The starting design was a 67-residue minibinder modelled against the glycerol-3-phosphate regulon repressor from Pseudomonadota. Its third strand paired with an exposed target strand, while its second lay against a neighbouring helix. All structures and binding changes here came from computer prediction, with nothing measured in a laboratory.

Target sequence: MLTSQRKKIILEKLAQDGQVLAKQLSEMFGLSEDTLRRDLRELDSEGLLQRVHGGALPVSPAIGTFAERNGQESAAKRAIAKAAAAMIIPGQVVIIDGGTTSAELVKQLPPTLEATIVTHSPSVAVGLVEHPKVEVILIGGRLYKHSIVSVGAAAVEAMSHIRADIYFMA

Starting binder sequence: MRRVEPERIEVPDAPFPLYVFPLDDNGRRRYLVILRGGDDYEVEVDDDGVVTVYRDDVEVMRRRLRR

The predicted pose of the binder on its target:
């Protein structure tokens, strides 16, 4: 595996989990902890993560302005959610993939959205409870707690029968 | 209210384009990918902004996002 591909996976895992540990990455990639610590050092020097003892955390906002940064991120997510919702013809069937990014985005969808939304993510489904014109179809099954999604043969079978007009992947 | 427009990407020999919105997620670049009617297609976007499209597990397109 190329070092650039490994660094990409490290950043994706960091974004998903909120932290990474060098030991965990060592086991995941089958490489020494020293190799993974080098990767973390390089990513830190590039400003892409913040090293801590034994691992890394996401890059923090500028000192003293968490509220300003959070407000700007929410406005940006709302604008994107609105633009994405405008791509849906009222009444279409939309599949929304799971994950924390998707769960946050669906909360920002406009209340005027008219659609049937299919998901295997309880977090996405819960985020849509307040949308009065959205029908939510939650694909059930065994809960994979790491990603908070339904898995297993029943979930796969249910999804295989759905022909969606639009797919959202985040 | 600010308008946000996705990058539109043509997929060779496919009946649809892709639409990609760049996102900030905890200081990281992420992407929202929107696919109309692409049941047989899978799409990946990496951290360098390279889009890869597969049909039936075979790569059919690879392209770097413009922004």
């Amino acid at each position: 595996m190329l070092t650039s591909q490994r660094k990409k996976i490290i950043l994706e895992k960091l974004a998903q989990d909120g932290q990474v540990l060098a030991k965990q990455l060592s086991e995941m990639f089958g490489l020494s902890e020293d190799t993974l610590r080098r990767d973390l050092r390089e990513l830190d020097s590039e400003g892409l993560l913040q090293r801590v003892h034994g691992g890394a955390l996401p890059v923090s906002p500028a000192i003293g302005t968490f509220a300003e940064r959070n407000g700007q991120e929410s406005a940006a997510k709302r604008a994107i959610a609105k633009a994405a919702a405008a791509m849906i013809i009222p009444g279409q069937v939309v599949i929304i993939d799971g994950g924390t990014t998707s769960a946050e985005l669906v909360k920002q969808l406009p209340p005027t959205l008219e659609a049937t939304i299919v998901t295997h993510s309880p977090s996405v489904a819960v985020g849509l409870v307040e949308h009065p014109k959205v029908e939510v179809i939650l694909i059930g099954g065994r809960l994979y707690k790491h990603s908070i999604v339904s898995v297993g043969a029943a979930a796969v079978e249910a999804m295989s029968h759905i022909r969606a007009d639009i797919y959202f992947m985040a | 209210m600010r308008r946000v427009e996705p990058e539109r990407i043509e997929v060779p020999d496919a009946p649809f384009p892709l639409y990609v919105f760049p996102l900030d997620d905890n200081g990281r670049r992420r992407y929202l990918v929107i696919l109309r009617g692409g049941d047989d297609y899978e799409v990946e976007v990496d951290d360098d902004g390279v889009v890869t499209v597969y049909r039936d597990d075979v790569e059919v397109m690879r392209r770097r996002l413009r922004r």

Binder residues Val33, Leu35 and Gly37 made backbone hydrogen bonds to the target's Met169, Tyr167 and Asp165, respectively. Beside this seam, the binder's Phe21 and Ile34 covered a hydrophobic patch formed by the target's Ile80, Ala83, Ala84, Met87 and Phe168.

Each mutant was built on, and compared with, the best design so far, called the baseline. Changes were always in the binder, and any residue numbered above 67 is the target's.

## Mutant 1

The first changes were Phe21Arg/Arg28Asn/Leu32Ile/Arg36Glu. Phe21 had covered the target's Ile80, Ala83 and Ala84, Leu32 had touched Leu105 and Phe168, and Arg36 had lain against Met87, hydrogen-bonding to its backbone. Arg28 was peripheral.

Predicted affinity was much lower, and no reliable binding position emerged. Putting a charge on the hydrophobic patch and reversing another at position 36 were both plausible causes.

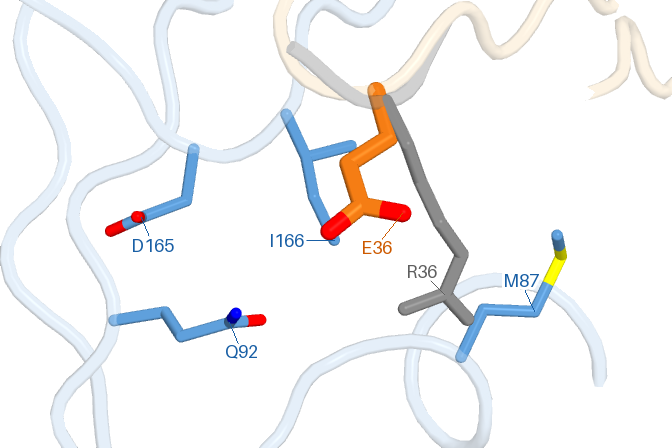
Arg36Glu is overlaid on the baseline pose near the target's Met87 and Asp165, with the old side chain gray, the new one orange and target residues blue. Only one of the repeated predictions is pictured each time, with dashes for its possible hydrogen bonds; the discussion ignores those that don't recur across predictions.

## Mutant 2

In Tyr31Met/Leu32Phe/Asp39Trp, Tyr31 had only grazed the target, Leu32 had met its Leu105 and Phe168, and Asp39 had formed a salt bridge with Arg163 and a hydrogen bond with Tyr167.

This mutant ranked lower, and its placement was uncertain. Tryptophan cannot keep the salt bridge, and phenylalanine may have crowded position 32.

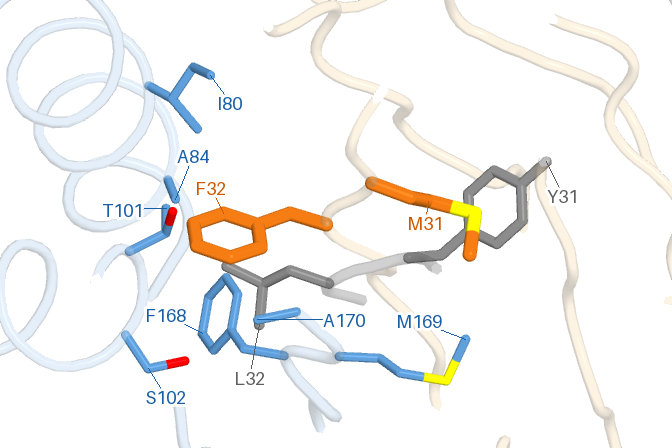
Leu32Phe and Tyr31Met are shown with the target's Ile80, Thr101, Phe168 and Met169.

## Mutant 3

Val4Ala/Asp24Gln/Ile34Leu/Asp47Glu altered Val4, which touched the target's Ala79, and Ile34, which rested on Ala84, Met87 and Phe168. Both aspartates made little or no contact.

It was a far poorer predicted binder, with no dependable pose. Leucine lacks isoleucine's β-branching, which favors strands, so it may have fitted the seam less well.

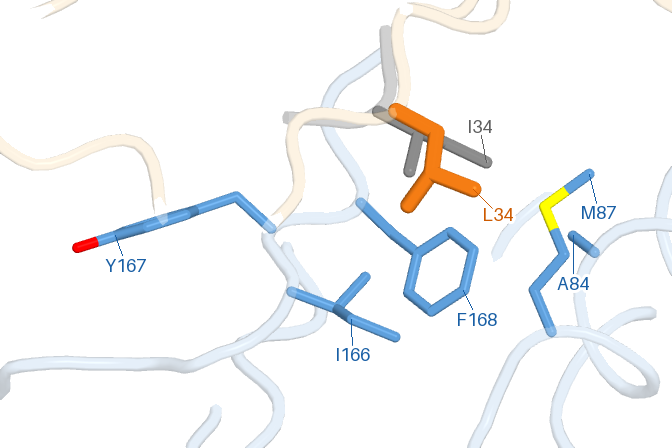
Ile34Leu is shown among the target's Ala84, Met87 and Phe168.

## Mutant 4

Arg36Lys/Asp39Thr replaced the arginine that bonded to the backbone of the target's Met87 and the aspartate that paired with Arg163.

The pair was predicted to weaken binding greatly, and the complex could not be modelled confidently. Lysine keeps arginine's charge but lacks its flat, hydrogen-bonding guanidinium group, and threonine is uncharged. Either loss could have mattered.

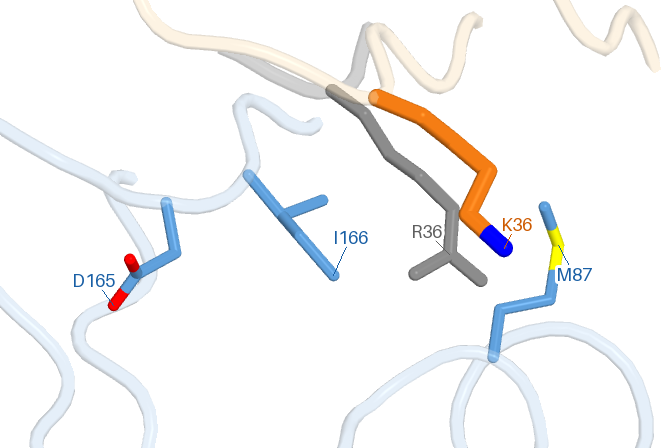
Arg36Lys is superimposed on the baseline pose beside the target's Met87, Asp165 and Ile166.

## Mutant 5

Next came Tyr19Phe/Arg30Leu/Ile34Phe/Leu35Ile. Tyr19 had leaned on the target's Met87, Ile34 had filled the hydrophobic patch, Leu35 had paired with Tyr167, and Arg30 had made only glancing contact.

The mutant ranked far lower and found no convincing position. An aromatic ring at 34 may have been too bulky to let the strands meet.

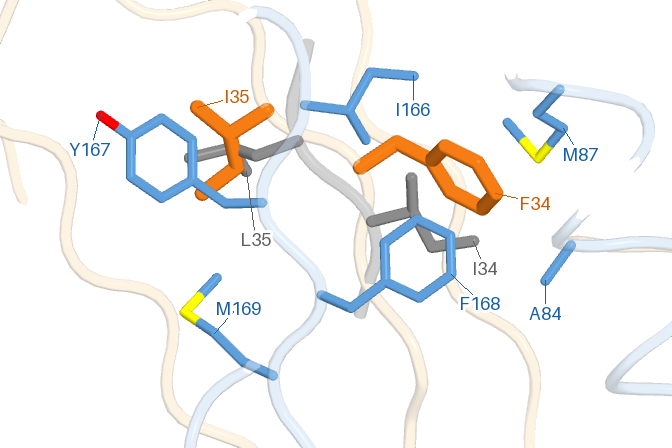
Ile34Phe and Leu35Ile are laid onto the baseline pose near the target's Met87, Tyr167 and Phe168.

## Mutant 6

Arg28Asn/Arg36Glu/Gly37Asp changed the peripheral Arg28, the arginine on the target's Met87, and the glycine whose backbone bonded to Asp165.

Predicted affinity fell sharply, leaving the pose unresolved. Two new carboxylates near the target's Asp165 would probably be repelled, and aspartate cannot adopt backbone turns as freely as glycine.

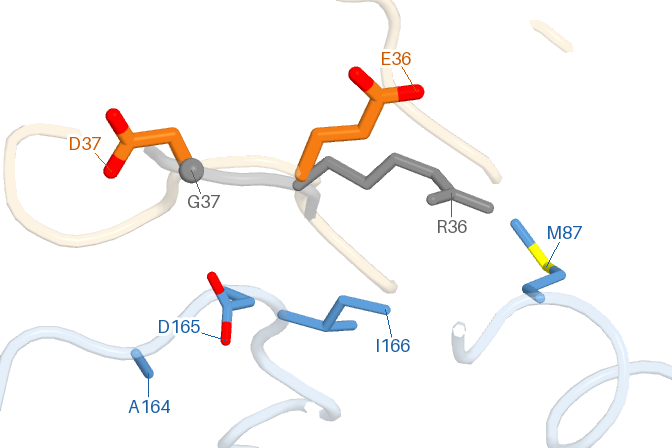
Arg36Glu and Gly37Asp are overlaid on the baseline pose by the target's Met87 and Asp165.

## Mutant 7

In Phe16Leu/Asp24Tyr/Ile34Val/Asp46Ser, Ile34 had contacted the target's Ala84, Met87 and Phe168, and Asp24 had brushed Lys77. The other two had no lasting contacts.

The mutant ranked higher, and all four changes entered the baseline. The binder shifted: Val34 rested on the target's Met87, Ile166 and Phe168, Tyr24 lay against Glu73, and Val4 reached Ala83. Valine is smaller but still β-branched and may have allowed a snugger fit, though the tyrosine could also have helped.

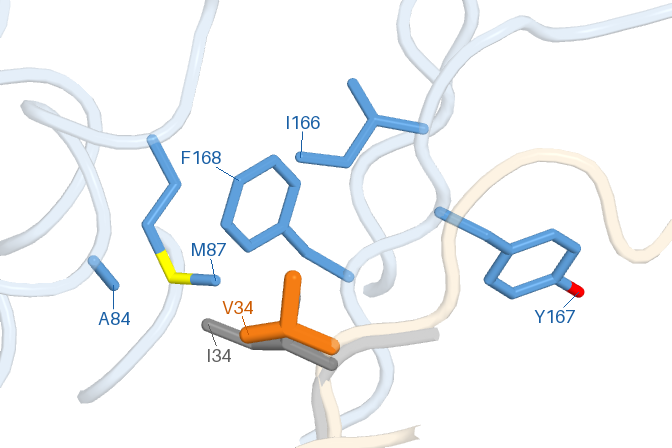
Ile34Val is shown with the target's Ala84, Met87, Ile166 and Phe168.

## Mutant 8

Leu32Tyr/Arg36Lys replaced Leu32, which now touched the target's Thr101 and Ala170, and Arg36, which lay on Met87 and Ile166 while keeping its hydrogen bond.

The result was a much poorer predicted binder that could not be placed reliably. As in mutant 4, lysine's charge may not have made up for arginine's shape, but the larger ring at 32 was also a suspect.

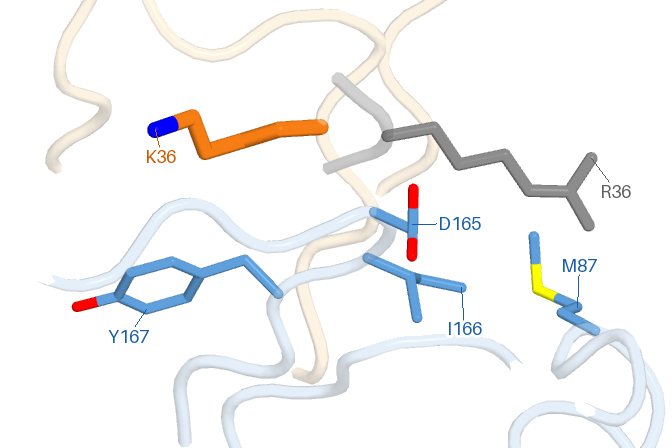
Arg36Lys is laid onto the baseline pose next to the target's Met87 and Ile166.

## Mutant 9

Leu35Lys/Glu42Asp changed a leucine that had engaged the target's Tyr167 only through its backbone, and a glutamate with no steady contact.

Predicted affinity was higher, and both changes were kept. Lys35 retained the backbone bond and added side-chain contact with the target's Tyr167 and Met169, while Val4 lost Ala83. Lysine's long hydrocarbon stem probably lay across these residues with its charge left in water.

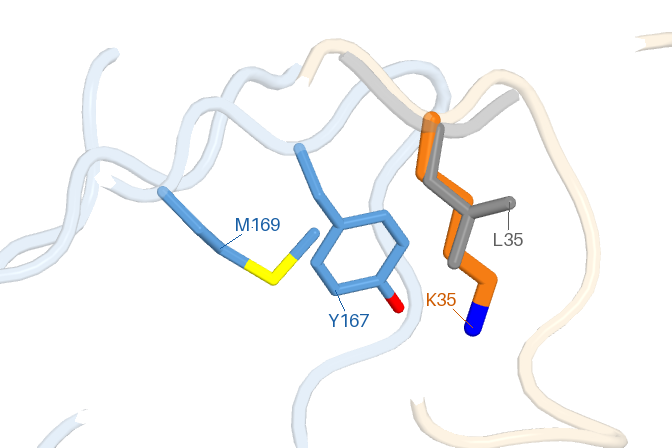
Leu35Lys is shown by the target's Tyr167 and Met169, with the old binder overlaid on the new pose.

## Mutant 10

Before Val4Leu/Tyr19Leu/Tyr31Met, Val4 had touched the target's Ala79, Tyr19 had touched Met87, and Tyr31 had skimmed Met169 and Ala170.

These changes were predicted to weaken binding considerably. Leu4 moved to the target's Ile80, which Leu23 also reached, and Leu19 stayed on Met87. However, Phe21 lost Ala83, and Asp25 lost its packing against Lys77 and its hydrogen bond to Thr101. The second strand may have been nudged out of place.

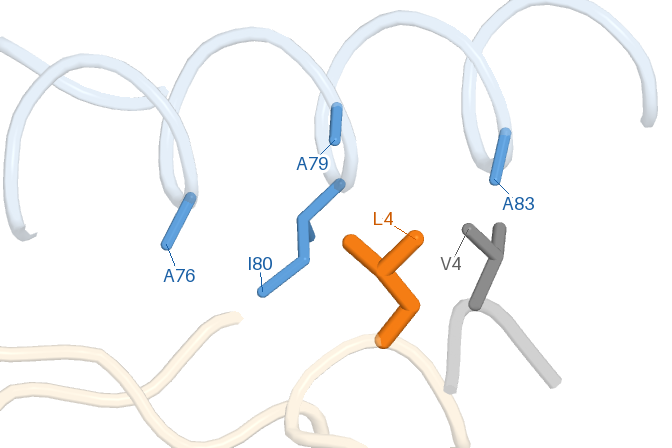
Val4Leu is shown beside the target's Ala79, Ile80 and Ala83.

## Mutant 11

In Asp25Tyr/Lys35Arg/Asp39Ala/Glu44Pro, Asp25 had formed a salt bridge with the target's Lys77 and a hydrogen bond with Thr101, and Lys35 had covered Tyr167 and Met169. Neither Asp39 nor the binder's Glu44 had steady contacts in this baseline.

The mutant ranked much lower. Arg35 kept lysine's contacts, and Tyr25 lay against the target's Lys77, Thr101 and Glu104 and bonded to the backbone of Leu105, but the salt bridge was gone. Proline may also have distorted the binder's fourth strand, where Val43 lost contact with Met169.

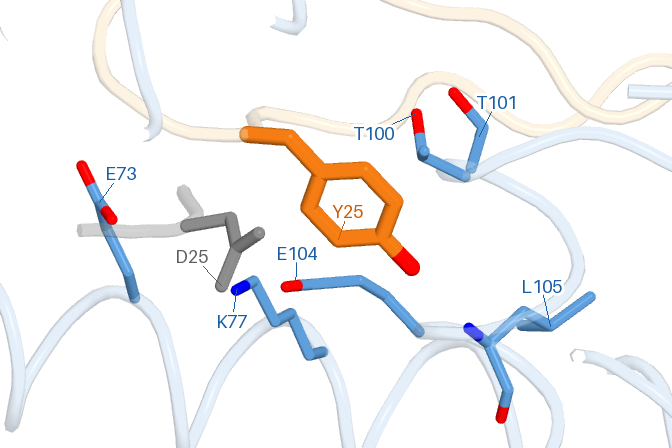
Asp25Tyr is shown among the target's Lys77, Thr101, Glu104 and Leu105.

## Mutant 12

Pro17Val/Asp25Glu/Asp47Glu changed two residues without steady contacts, along with Asp25, which paired with the target's Lys77 and Thr101 but sat close to the like-charged Glu73.

This was a better predicted binder and became the baseline. Glu25 kept the salt bridge, hydrogen-bonded to Thr100 and no longer crowded Glu73. Leu32 exchanged Leu105 for Ile80, Thr101 and Ala170, while Val43 left Met169. The extra methylene at 25 plausibly eased repulsion, although that change was not tested alone.

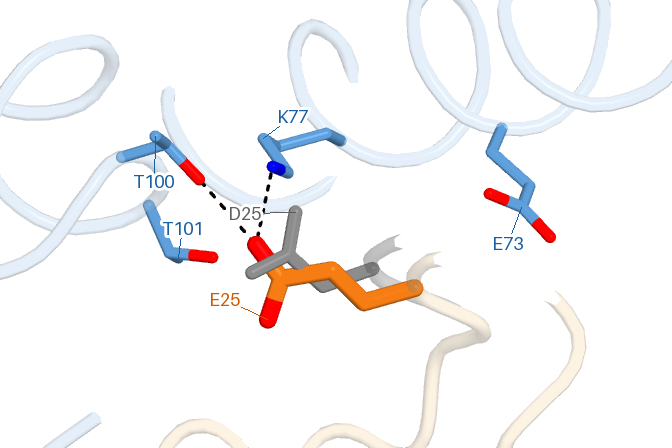
Asp25Glu is shown with the target's Glu73, Lys77, Thr100 and Thr101.

## Mutant 13

Phe21Tyr/Tyr24Asp/Lys35Phe/Arg36Glu altered four contacting residues: Phe21 on the target's hydrophobic patch, Tyr24 on Glu73, Lys35 on Tyr167 and Met169, and Arg36 on Met87 and Ile166.

Predicted affinity was far lower, with no trustworthy pose. A hydroxyl on the nonpolar patch may have been costly, as may the new acids near the target's Glu73 and Asp165.

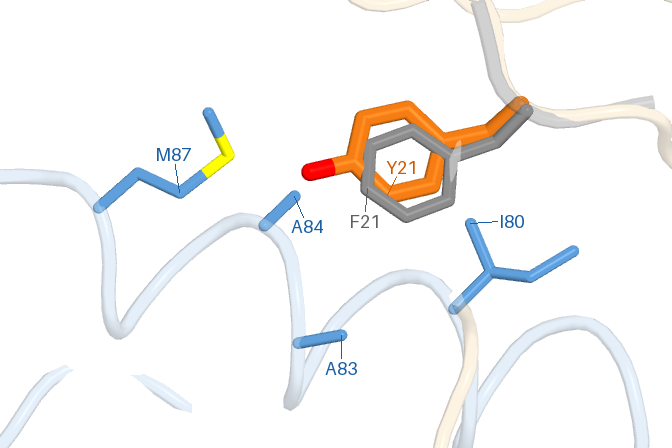
Phe21Tyr is superimposed on the baseline pose against the target's Ile80, Ala83, Ala84 and Met87.

## Mutant 14

The changes were Leu23Phe/Gly27Trp/Lys35Arg/Asp39Gln. Leu23 had touched the target's Lys77, Gly27's backbone had bonded to Glu73, and Lys35 had covered Tyr167 and Met169. In this baseline Asp39 again engaged Arg163 and Tyr167, plus the backbone of Ala164.

The mutant ranked far lower, and its docking was uncertain. Glutamine gave up the charge facing Arg163, and tryptophan may have strained the glycine loop.

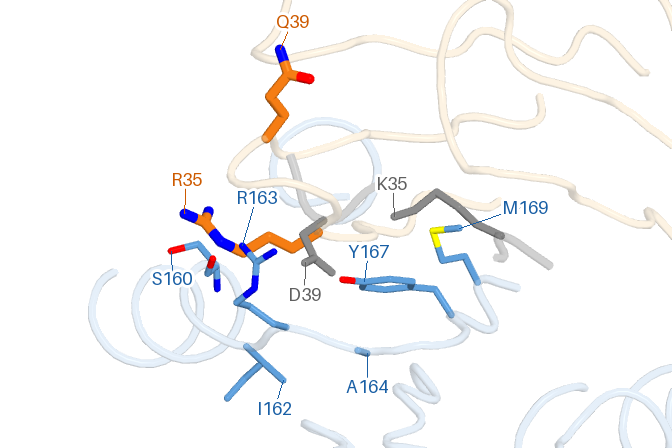
Lys35Arg and Asp39Gln are laid onto the baseline pose near the target's Arg163, Tyr167 and Met169.

## Mutant 15

Gly27Tyr/Leu32Met/Val33Lys/Val34Tyr changed the glycine bonded to the target's Glu73 and three consecutive strand residues. Leu32 had touched Ile80, Thr101 and Ala170, Val33 had paired with Met169, and Val34 had sat on Met87, Ile166 and Phe168.

Binding was predicted to weaken greatly, and the binder took a different pose. Lys33 left the seam for the target's Asp44 and Arg51, Met32 met Asp97 and Met169, Tyr34 met Tyr167, and Tyr27 had no steady partner. The longer side chains probably disrupted strand pairing, which a new salt bridge to Asp44 did not offset.

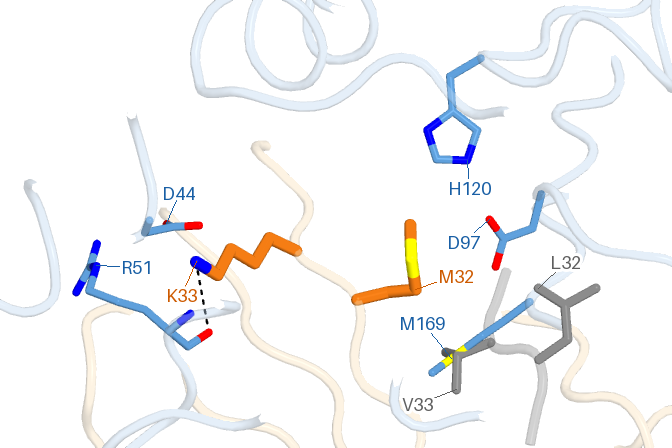
Leu32Met and Val33Lys are shown near the target's Asp44, Arg51, Asp97 and Met169, with the old binder overlaid on the new pose.

## Mutant 16

Tyr19Val/Val33Leu/Val34Ile altered Tyr19 on the target's Met87, Val33 on Met169, and Val34 on Met87, Ile166 and Phe168.

It was a poorer predicted binder. All three kept their partners and Ile34 added Ala84, but Phe21 lost Met87 and Asp39 lost its bond to Ala164. Slightly more bulk at the seam may have displaced these neighbours, consistent with mutant 7.

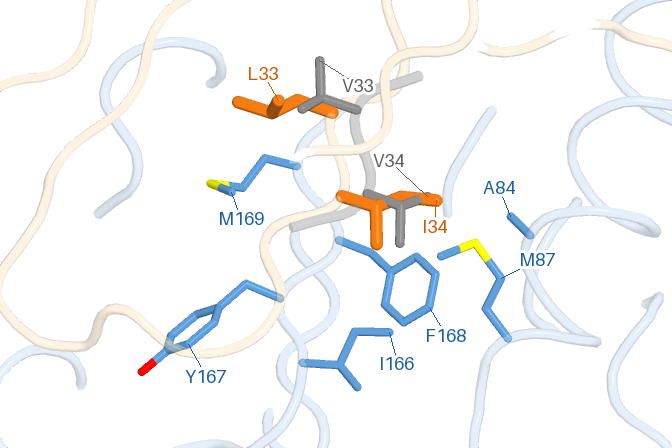
Val34Ile and Val33Leu are shown with the target's Ala84, Met87, Phe168 and Met169.

## Mutant 17

Phe21Ile/Asp42Tyr replaced the ring spanning the target's Ile80, Ala83, Ala84 and Met87, and an aspartate with no lasting contact.

Predicted affinity dropped steeply, and no clear pose remained. Isoleucine is hydrophobic but probably could not cover the patch as a flat ring did, though an effect from position 42 could not be excluded.

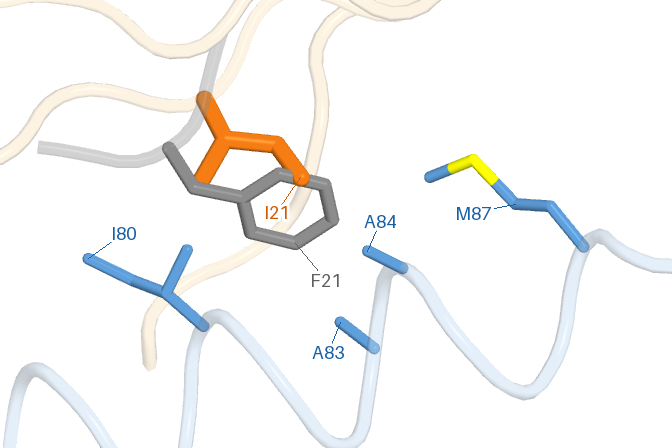
Phe21Ile is overlaid on the baseline pose by the target's Ile80, Ala83, Ala84 and Met87.

## Mutant 18

In Arg28Asp/Tyr31Trp/Arg36His, the first two residues had made little or no contact, while Arg36 had rested on the target's Met87 and Ile166 and bonded to the Met87 backbone.

This mutant ranked much lower, and the pose shifted. His36 touched only Ile166, Glu25 lost its bond to Thr100, and Leu32 lost Ile80 and Thr101. Histidine was probably too short to reach the Met87 backbone.

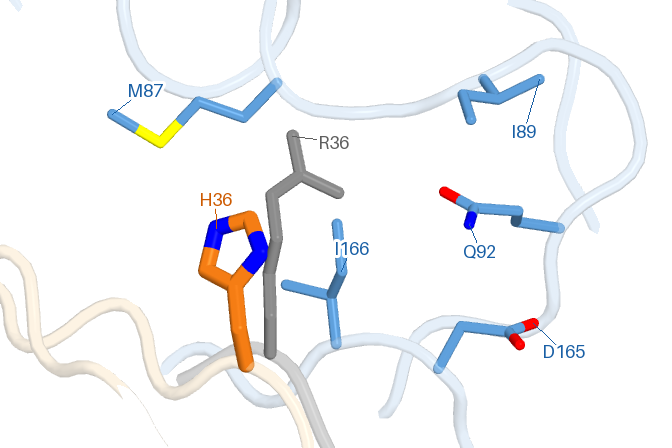
Arg36His is shown near the target's Met87, Asp165 and Ile166.

## The resulting design

Mutant 12 was the best overall, carrying Phe16Leu/Pro17Val/Asp24Tyr/Asp25Glu/Ile34Val/Leu35Lys/Glu42Asp/Asp46Ser/Asp47Glu. It ranked far higher than the starting design, and its interface was predicted with confidence.

Final binder sequence: MRRVEPERIEVPDAPLVLYVFPLYENGRRRYLVVKRGGDDYDVEVSEDGVVTVYRDDVEVMRRRLRR

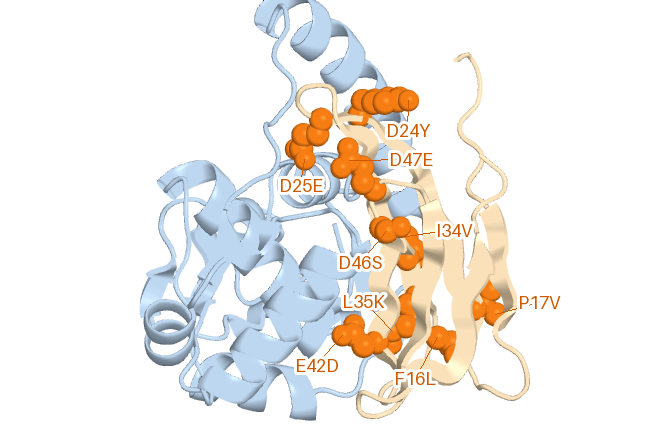
The whole complex is shown with the target pale blue, the binder pale orange and side chains that differ from the start as orange spheres.

Because changes always came in groups, preferences at single positions remained inferences. The predictions favored a binder strand paired through positions 33, 35 and 37 with the target's Met169, Tyr167 and Asp165. Along it, they favored leucine at 32, compact β-branched valines at 33 and 34, lysine at 35 and glycine at 37. On the target's helix they favored phenylalanine at 21, flanked by Val4 and Tyr19.

Around this core, the predictions favored arginine at 36 for the target's Met87 backbone, aspartate at 39 for Arg163, glutamate at 25 for Lys77 and Thr100, and tyrosine at 24 and glycine at 27 beside Glu73. They argued against bulk at 27, 32 or 34, polar or smaller side chains at 21, removing the acids at 25 or 39, and replacing Arg36, even with lysine.